The starting design is a nanobody that sits across a helix and the neighboring strands of its target, an XdhC family protein from unclassified Acidobacteriota (possibly a single domain of it).

Target: MPDLIDRELERCRRDGEAVALARIREGPRAGARLLVWPGGQALGDLGEPRLNQRVALYAEGLLVRGGTERKLFEVPGGEIAVETAVYRPEDAAGSARRDAPEDAAEAG

Starting nanobody: QVQLVETGGGLVQAGGSLRLSCAASGNIFSILAMGWYRQAPGKQRELVAAIFSSGSTRYADSVQGRFTISRDNAKNAVYLQMNSLTPEDTAVYFCNADVRLSPDDLDIYEYWGQGTQVTVSS

The predicted pose of the binder on its target:
């Protein structure tokens, strides 16, 4: 079965929900992911609970701005680079009332 | 509450230099990372430079060798010396800090400044 993050990402795509995906590309925690919604709900684990909350707050800002950004977070033992990307699902054909009215583009 | 205030932006000719300053004020126990990001019109905000509590620094490739980040822990301040400026450096520059607010609170909070405009003319 696909893991929970993959299933939720696909559901967000189908339902037209904007979501941010944070991931670690390098180092001991490479492959760790966190999904973040507008309003700050999150799913996943970057390997440190304080990192999850910090990245979620950062990702809420990116959900407004849009795009993909890389931020370095200081943690015990060094720094972790986290790449965060906003996914804006395409409008679903034939589901006009179900399409999100906002693009994933940031307002600020 | 914590505020970050950037100063030092302005208009400068290509090849010139500017020094940006950012001071953090408010109820602060300690600051982990501080950094500078920039956003040009129509572009996404990108990392320029970061400095960590260890003293380690990191730079975007596009500014390596031209920009220098430093911090003054006594003043809760971070600085960006920008040399050999080109029009491609034109952007709003934002200060960012990861802050611990009190010795009794282990959480780390992220703050951004309002930004300071840097304009490099040819």
């Amino acid at each position: 079965m696909p893991d929970l993050i993959d299933r939720e990402l696909e559901r967000c795509r189908r339902d037209g929900e904007a979501v941010a995906l944070a991931r670690i590309r390098e180092g001991p925690r490479a492959g760790a992911r966190l999904l973040v919604w507008p309003g700050g709900q999150a799913l996943g684990d970057l390997g440190e609970p304080r990192l999850n909350q910090r990245v979620a707050l950062y990702a809420e800002g990116l959900l407004v701005r849009g795009g993909t950004e890389r931020k370095l977070f200081e943690v015990p033992g060094g720094e972790i680079a986290v790449e965060t990307a906003v996914y804006r699902p395409e409008d679903a054909a034939g589901s006009a009332r179900r399409d999100a009215p906002e693009d994933a583009a940031e307002a600020g | 509450q914590v505020q970050l205030v950037e100063t030092g932006g302005g208009l400068v000719q290509a090849g010139g230099s500017l020094r940006l300053s950012c001071a953090a004020s408010g109820n602060i126990f300690s600051i982990l990372a501080m950094g500078w990001y920039r956003q040009a019109p129509g572009k996404q905000r990108e990392l320029v430079a970061a400095i960590f509590s260890s003293g380690s620094t990191r730079y975007a490739d596009s500014v390596q060798g031209r920009f220098t980040i430093s911090r003054d822990n006594a003043k809760n301040a971070v600085y960006l010396q920008m040399n050999s400026l080109t029009p491609e450096d034109t952007a709003v520059y934002f200060c960012n800090a990861d802050v611990r607010l009190s010795p009794d609170d282990l959480d780390i909070y992220e703050y951004w400044g309002q930004g300071t405009q840097v304009t490099v003319s040819s």

All structures and binding effects here are computed, not measured, and may be mistaken. Numbering runs sequentially along each chain, without an antibody scheme.

The nanobody's CDR3 loop meets the target's helical Arg50, Arg54 and Tyr58, plus Lys71 on a strand. CDR2 lies against the target's strand residues Leu72, Glu74 and Glu79, with support from the framework. Each step mutates the baseline, the best nanobody so far, and is kept only if predicted to improve binding.

Problem: What does Ile108Met do in CDR3?

Solution: Predicted binding is much weaker. Ile108 packs against the target's Arg54, whereas the methionine variant has no reliable pose. A flexible, unbranched chain may fit that spot less well.

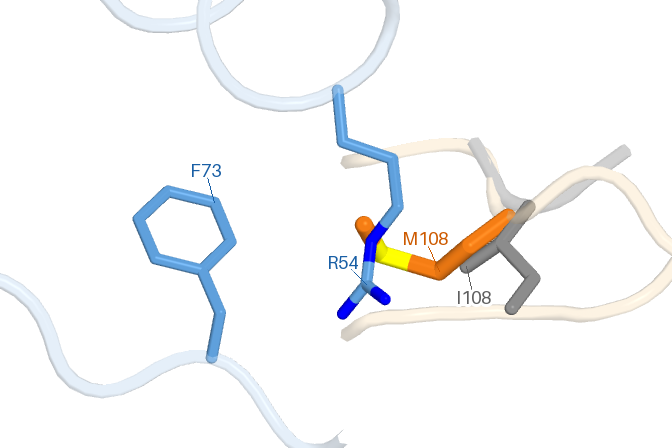
Ile108Met overlaid on the baseline pose near Arg54 and Phe73, with the old side chain gray, the new one orange and target residues blue. Each close-up shows one of several predicted models, with close polar atoms joined by dashes; the text goes by what most predictions agree on, which may be fewer bonds.

Problem: How does Arg58Ile in CDR2 fare?

Solution: It is predicted to impair binding. Arg58 lies on the target's Leu72 and forms a salt bridge with Glu79. Isoleucine cannot pair charges, which may be why the placement becomes uncertain.

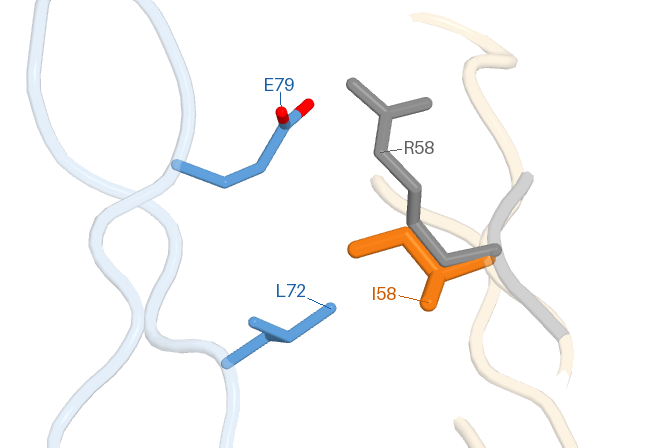
Arg58Ile overlaid near the target's Leu72 and Glu79.

Problem: What follows from Phe52Asn + Leu106Phe, in CDR2 and CDR3?

Solution: Predicted binding is weaker. Phe52 covers the target's Leu72, Glu74 and Glu79, and Leu106 rests on Arg50. In the shifted pose, Asn52 only grazes Gly61 and Phe106 brushes Arg70. New hydrogen bonds from the nanobody's Glu110 and Trp112 to Glu74 apparently cannot compensate.

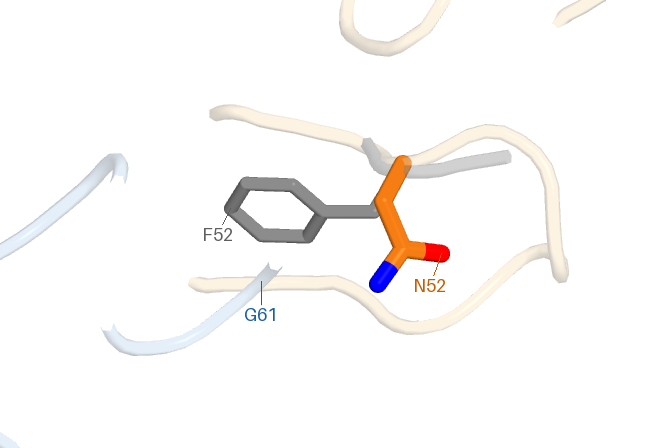
Phe52Asn near the target's Gly61, with the old nanobody overlaid on the new pose.

Problem: What about Asp98Ile + Ile108Val, both in CDR3?

Solution: The pair is predicted to impair binding greatly. Isoleucine cannot make Asp98's salt bridges to the target's Arg54 and Lys71, and valine offers Arg54 less packing surface. No dependable pose emerges, and either mutation could be responsible.

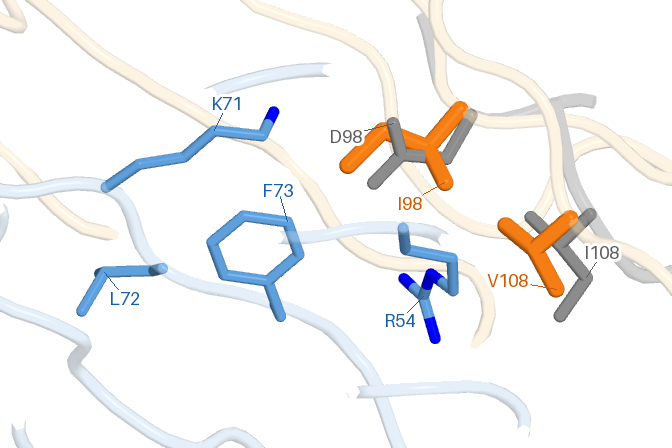
Asp98Ile + Ile108Val overlaid near the target's Arg54, Lys71, Leu72 and Phe73.

Problem: What does Asp98Ala do alone?

Solution: Predicted binding is weaker, with an uncertain pose. Alanine is unlikely to clash, so the probable cost is leaving the target's Arg54 and Lys71 without their acidic partner.

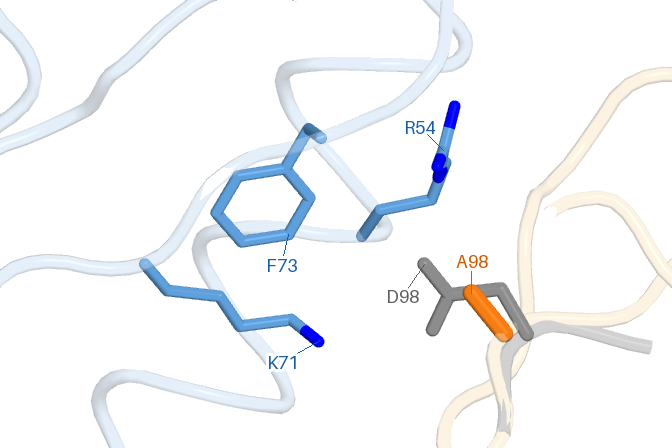
Asp98Ala overlaid near the target's Arg54, Lys71 and Phe73.

Problem: And Asp98Tyr?

Solution: This mutation is predicted to impair binding severely. Tyrosine also lacks the charge to pair with the target's Arg54 and Lys71, and its ring may crowd them. The nanobody finds no convincing position.

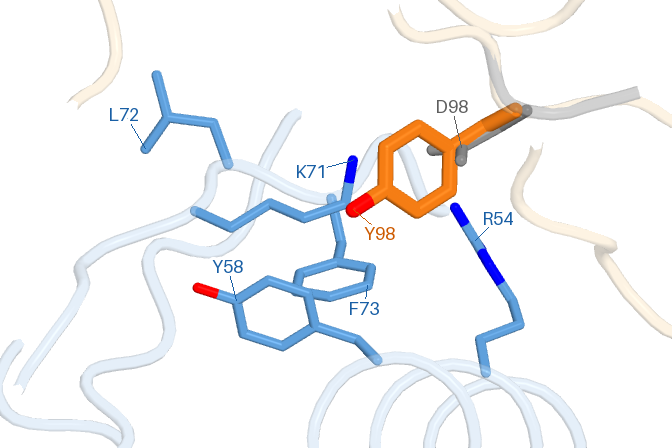
Asp98Tyr overlaid near the target's Arg54, Tyr58 and Lys71.

Problem: How does Leu32Ile + Glu110Met, in CDR1 and CDR3, compare?

Solution: Predicted binding is far weaker, and the pose is unreliable. Leu32 only skims the target's Glu74, while Glu110 packs against Tyr58 and Lys71 and forms a salt bridge with the lysine. Losing that acid is a plausible cause, though this step cannot separate the mutations.

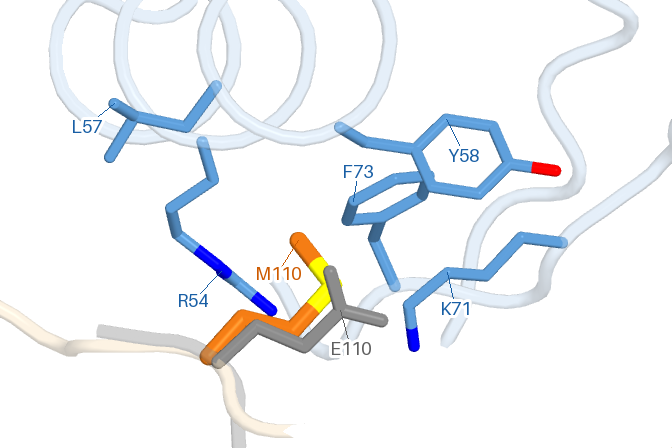
Glu110Met near the target's Arg54, Tyr58 and Lys71.

Problem: What happens with Phe52Lys + Arg58Thr in CDR2?

Solution: Together they are predicted to impair binding. Both original side chains cover the target's Leu72, and Arg58 pairs with Glu79. Lysine might suit the nearby glutamates, but the ring and the arginine's reach are gone, and no clear pose forms.

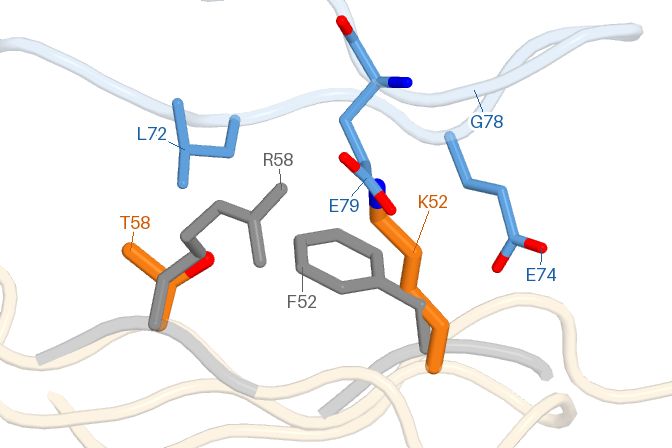
Phe52Lys + Arg58Thr overlaid near the target's Leu72, Glu74 and Glu79.

Problem: What is the effect of Arg58Gln?

Solution: Predicted binding is much weaker, with no trustworthy placement. Glutamine can hydrogen-bond, but it is shorter and neutral, so polarity alone seems unable to replace the salt bridge to the target's Glu79.

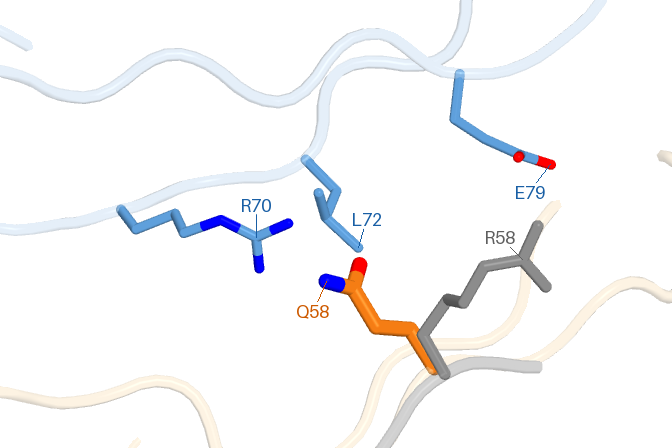
Arg58Gln overlaid near the target's Arg70, Leu72 and Glu79.

Problem: How does Glu110Ile fare?

Solution: It is predicted to impair binding sharply. A branched hydrocarbon replaces the acid beside the target's Tyr58 and Lys71, and the pose becomes doubtful. Hydrophobic packing alone appears insufficient next to this lysine.

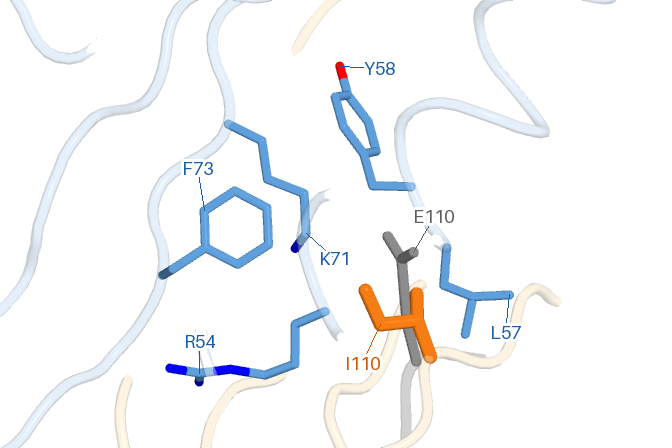
Glu110Ile near the target's Arg54, Tyr58 and Lys71.

Problem: What does Leu106Pro do in CDR3?

Solution: Predicted binding is stronger, making this the new baseline. Like leucine, proline rests on the target's Arg50. Elsewhere, the nanobody's Asp107 gains a salt bridge to Arg50, its Ala33 backbone hydrogen-bonds to Glu74, and its framework Tyr37 hydrogen-bonds to the Leu72 backbone. Proline restricts backbone motion and may hold the loop in a favorable shape.

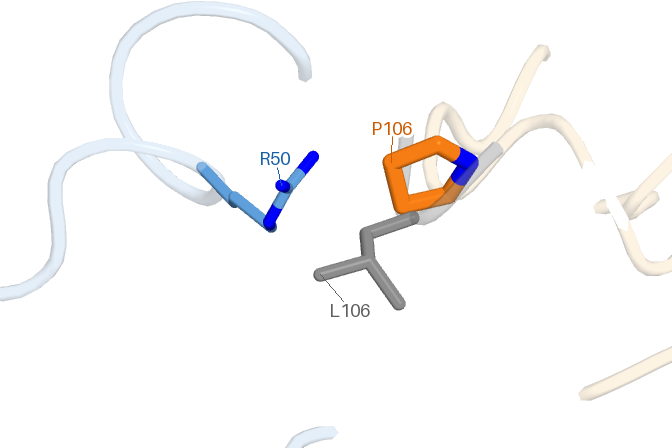
Leu106Pro beside the target's Arg50.

Problem: What comes of Arg58Met?

Solution: It is predicted to impair binding heavily, leaving no reliable pose. Methionine could mimic arginine's packing on the target's Leu72 but not its salt bridge to Glu79, again suggesting that the charge matters.

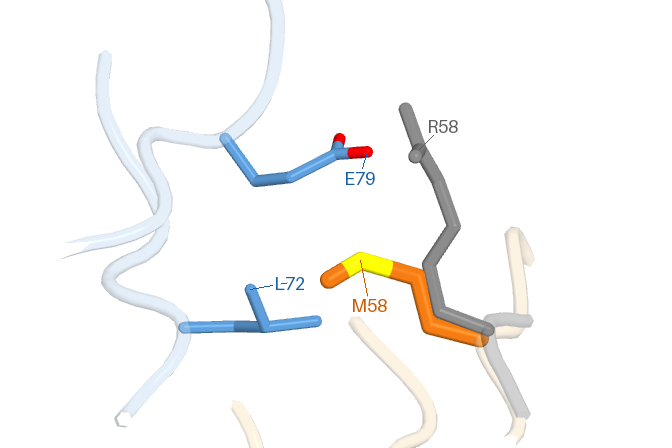
Arg58Met overlaid near the target's Leu72 and Glu79.

Problem: What about Glu110Trp?

Solution: Predicted binding is far weaker, and the placement is uncertain. In this baseline, Glu110 packs against the target's Tyr58 and Lys71 without a salt bridge. Tryptophan may be too bulky, and it removes negative charge from a basic neighborhood.

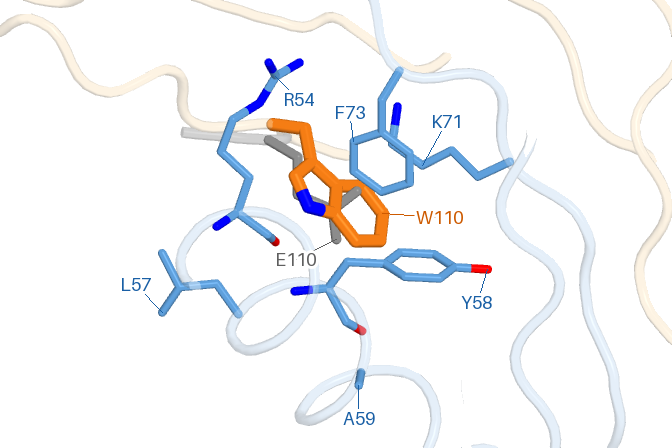
Glu110Trp overlaid near the target's Leu57, Tyr58 and Lys71.

Problem: How does Ile108Ser compare?

Solution: Predicted binding is much weaker, with no settled pose. Small, polar serine offers little to pack against the target's Arg54. Taken with the methionine result, this suggests that both shape and hydrophobicity count.

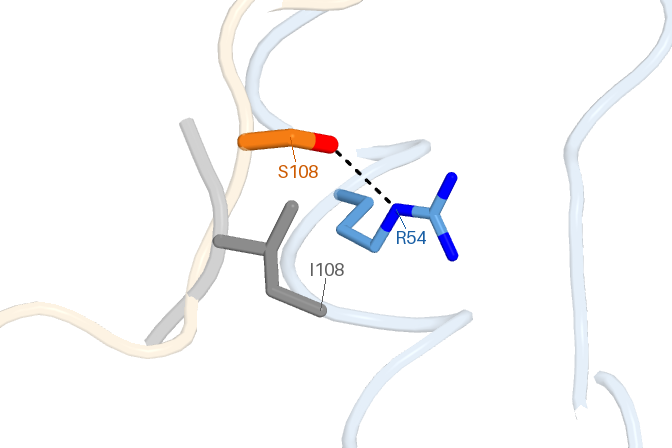
Ile108Ser beside the target's Arg54.

Problem: What follows from Phe52Asp?

Solution: The mutation is predicted to impair binding. The ring covering the target's Leu72, Glu74 and Glu79 gives way to an acid that those glutamates probably repel. The nanobody adopts another pose, where Asp52 makes no lasting contact.

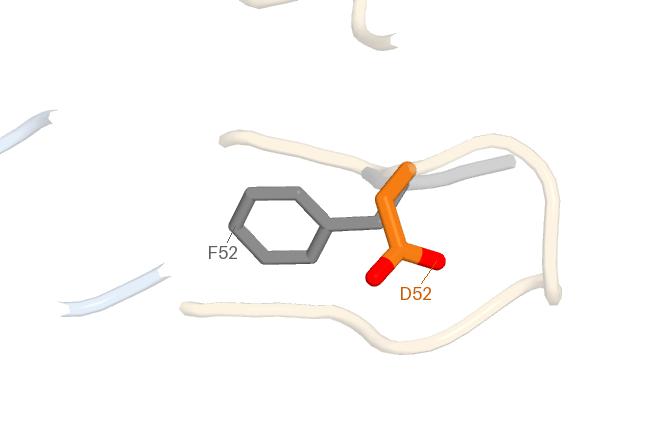
Phe52Asp, with the old nanobody overlaid on the new pose and no target residue close enough to draw.

Problem: What does Glu110Asp do?

Solution: It is predicted to improve binding and joins the baseline. Glutamate packs against the target's Tyr58 and Lys71, while aspartate here packs only against Tyr58, so the contacts do not explain the gain. Unlike the other replacements at this position, it keeps the negative charge.

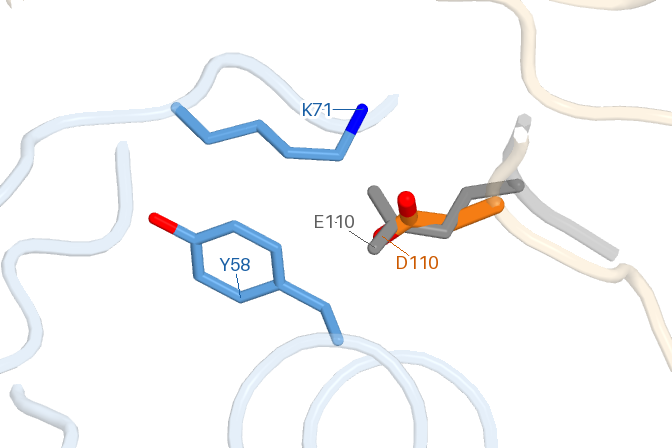
Glu110Asp near the target's Tyr58 and Lys71.

Problem: How does Ala33Trp + Tyr109Arg, in CDR1 and CDR3, fare?

Solution: Predicted binding is far weaker. Originally, the Ala33 backbone hydrogen-bonds to the target's Glu74 and Tyr109 lies on Leu57. In the new, different pose, Trp33 lands on Leu57 and Arg109 just grazes Leu72. Either tryptophan's bulk or a positive charge near the basic helix could be the cause.

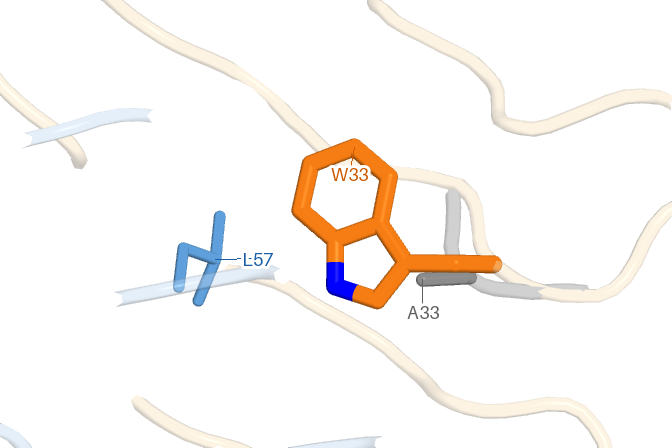
Ala33Trp near the target's Leu57, with the old nanobody overlaid on the new pose.

Problem: What is the effect of Ser53Asp in CDR2?

Solution: It is predicted to impair binding greatly. Ser53 hydrogen-bonds to the target's Glu74 through both backbone and side chain, whereas aspartate scarcely reaches it, probably because like charges repel. The pose shifts, and although the nanobody's Asp110 now packs against Lys71, its Leu32 and Ala33 lose their hold on Glu74.

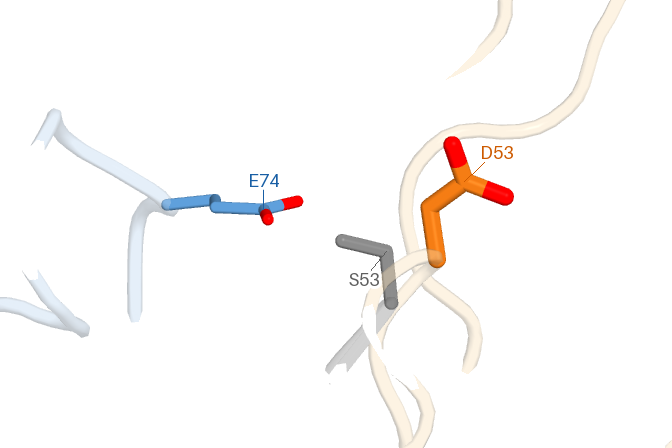
Ser53Asp beside the target's Glu74.

Problem: What happens with Phe29Tyr + Ala33Ile in CDR1?

Solution: Predicted binding is stronger, and both mutations are kept. Ile33 retains the backbone hydrogen bond to the target's Glu74 and adds packing against Leu72 and Glu74, while framework Trp112 now rests on Lys71. Position 29 makes no persistent contact with either side chain. Isoleucine therefore seems the likelier contributor, but neither mutation is tested alone.

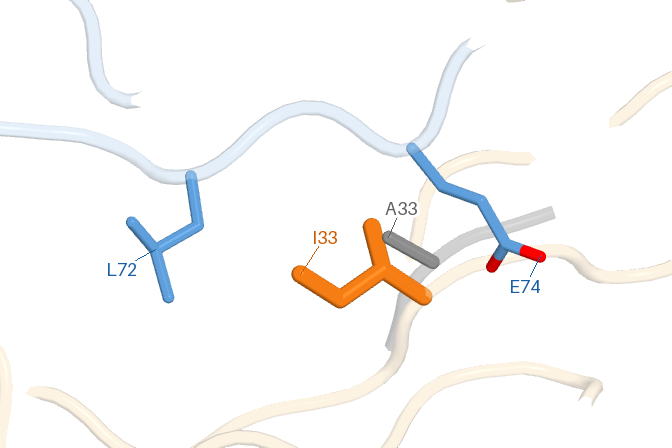
Ala33Ile near the target's Leu72 and Glu74.

The best design overall carries Phe29Tyr + Ala33Ile + Leu106Pro + Glu110Asp. Its predicted binding is much stronger than the starting design's, and its interface is modelled with confidence.

Final nanobody: QVQLVETGGGLVQAGGSLRLSCAASGNIYSILIMGWYRQAPGKQRELVAAIFSSGSTRYADSVQGRFTISRDNAKNAVYLQMNSLTPEDTAVYFCNADVRLSPDDPDIYDYWGQGTQVTVSS

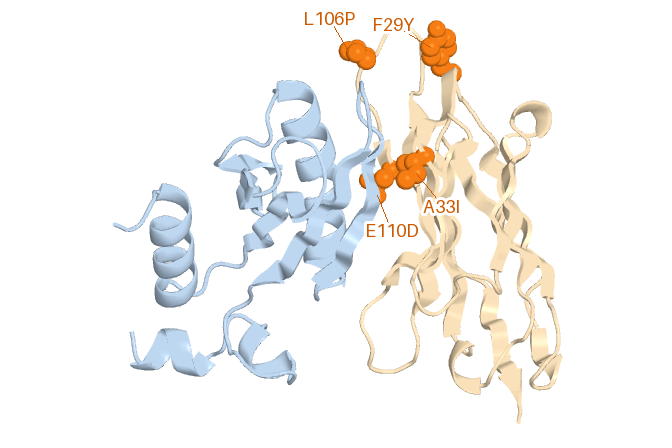
The final complex, with the target pale blue, the nanobody pale orange and the mutated side chains as orange spheres.

Around the target's basic helix and Lys71, the predictions favor acids and compact packing from CDR3. Asp98 pairs with Arg54 and Lys71, Asp110 lies against Tyr58 and Lys71, Ile108 against Arg54, Pro106 against Arg50, and Tyr109 against Leu57.

Along the target's strands, they favor hydrophobic cover for Leu72 from the nanobody's Ile33, Leu47 and Phe52, and hydrogen bonds to Glu74 from Ser53 and the backbone at 33. Position 58 favors a long, positive arginine, whose salt bridge in the final model goes to the target's Glu26 instead of Glu79.

The predictions argue against uncharged replacements at nanobody positions 58, 98 and 110, acids at 52 or 53, and flexible or small polar side chains at 108.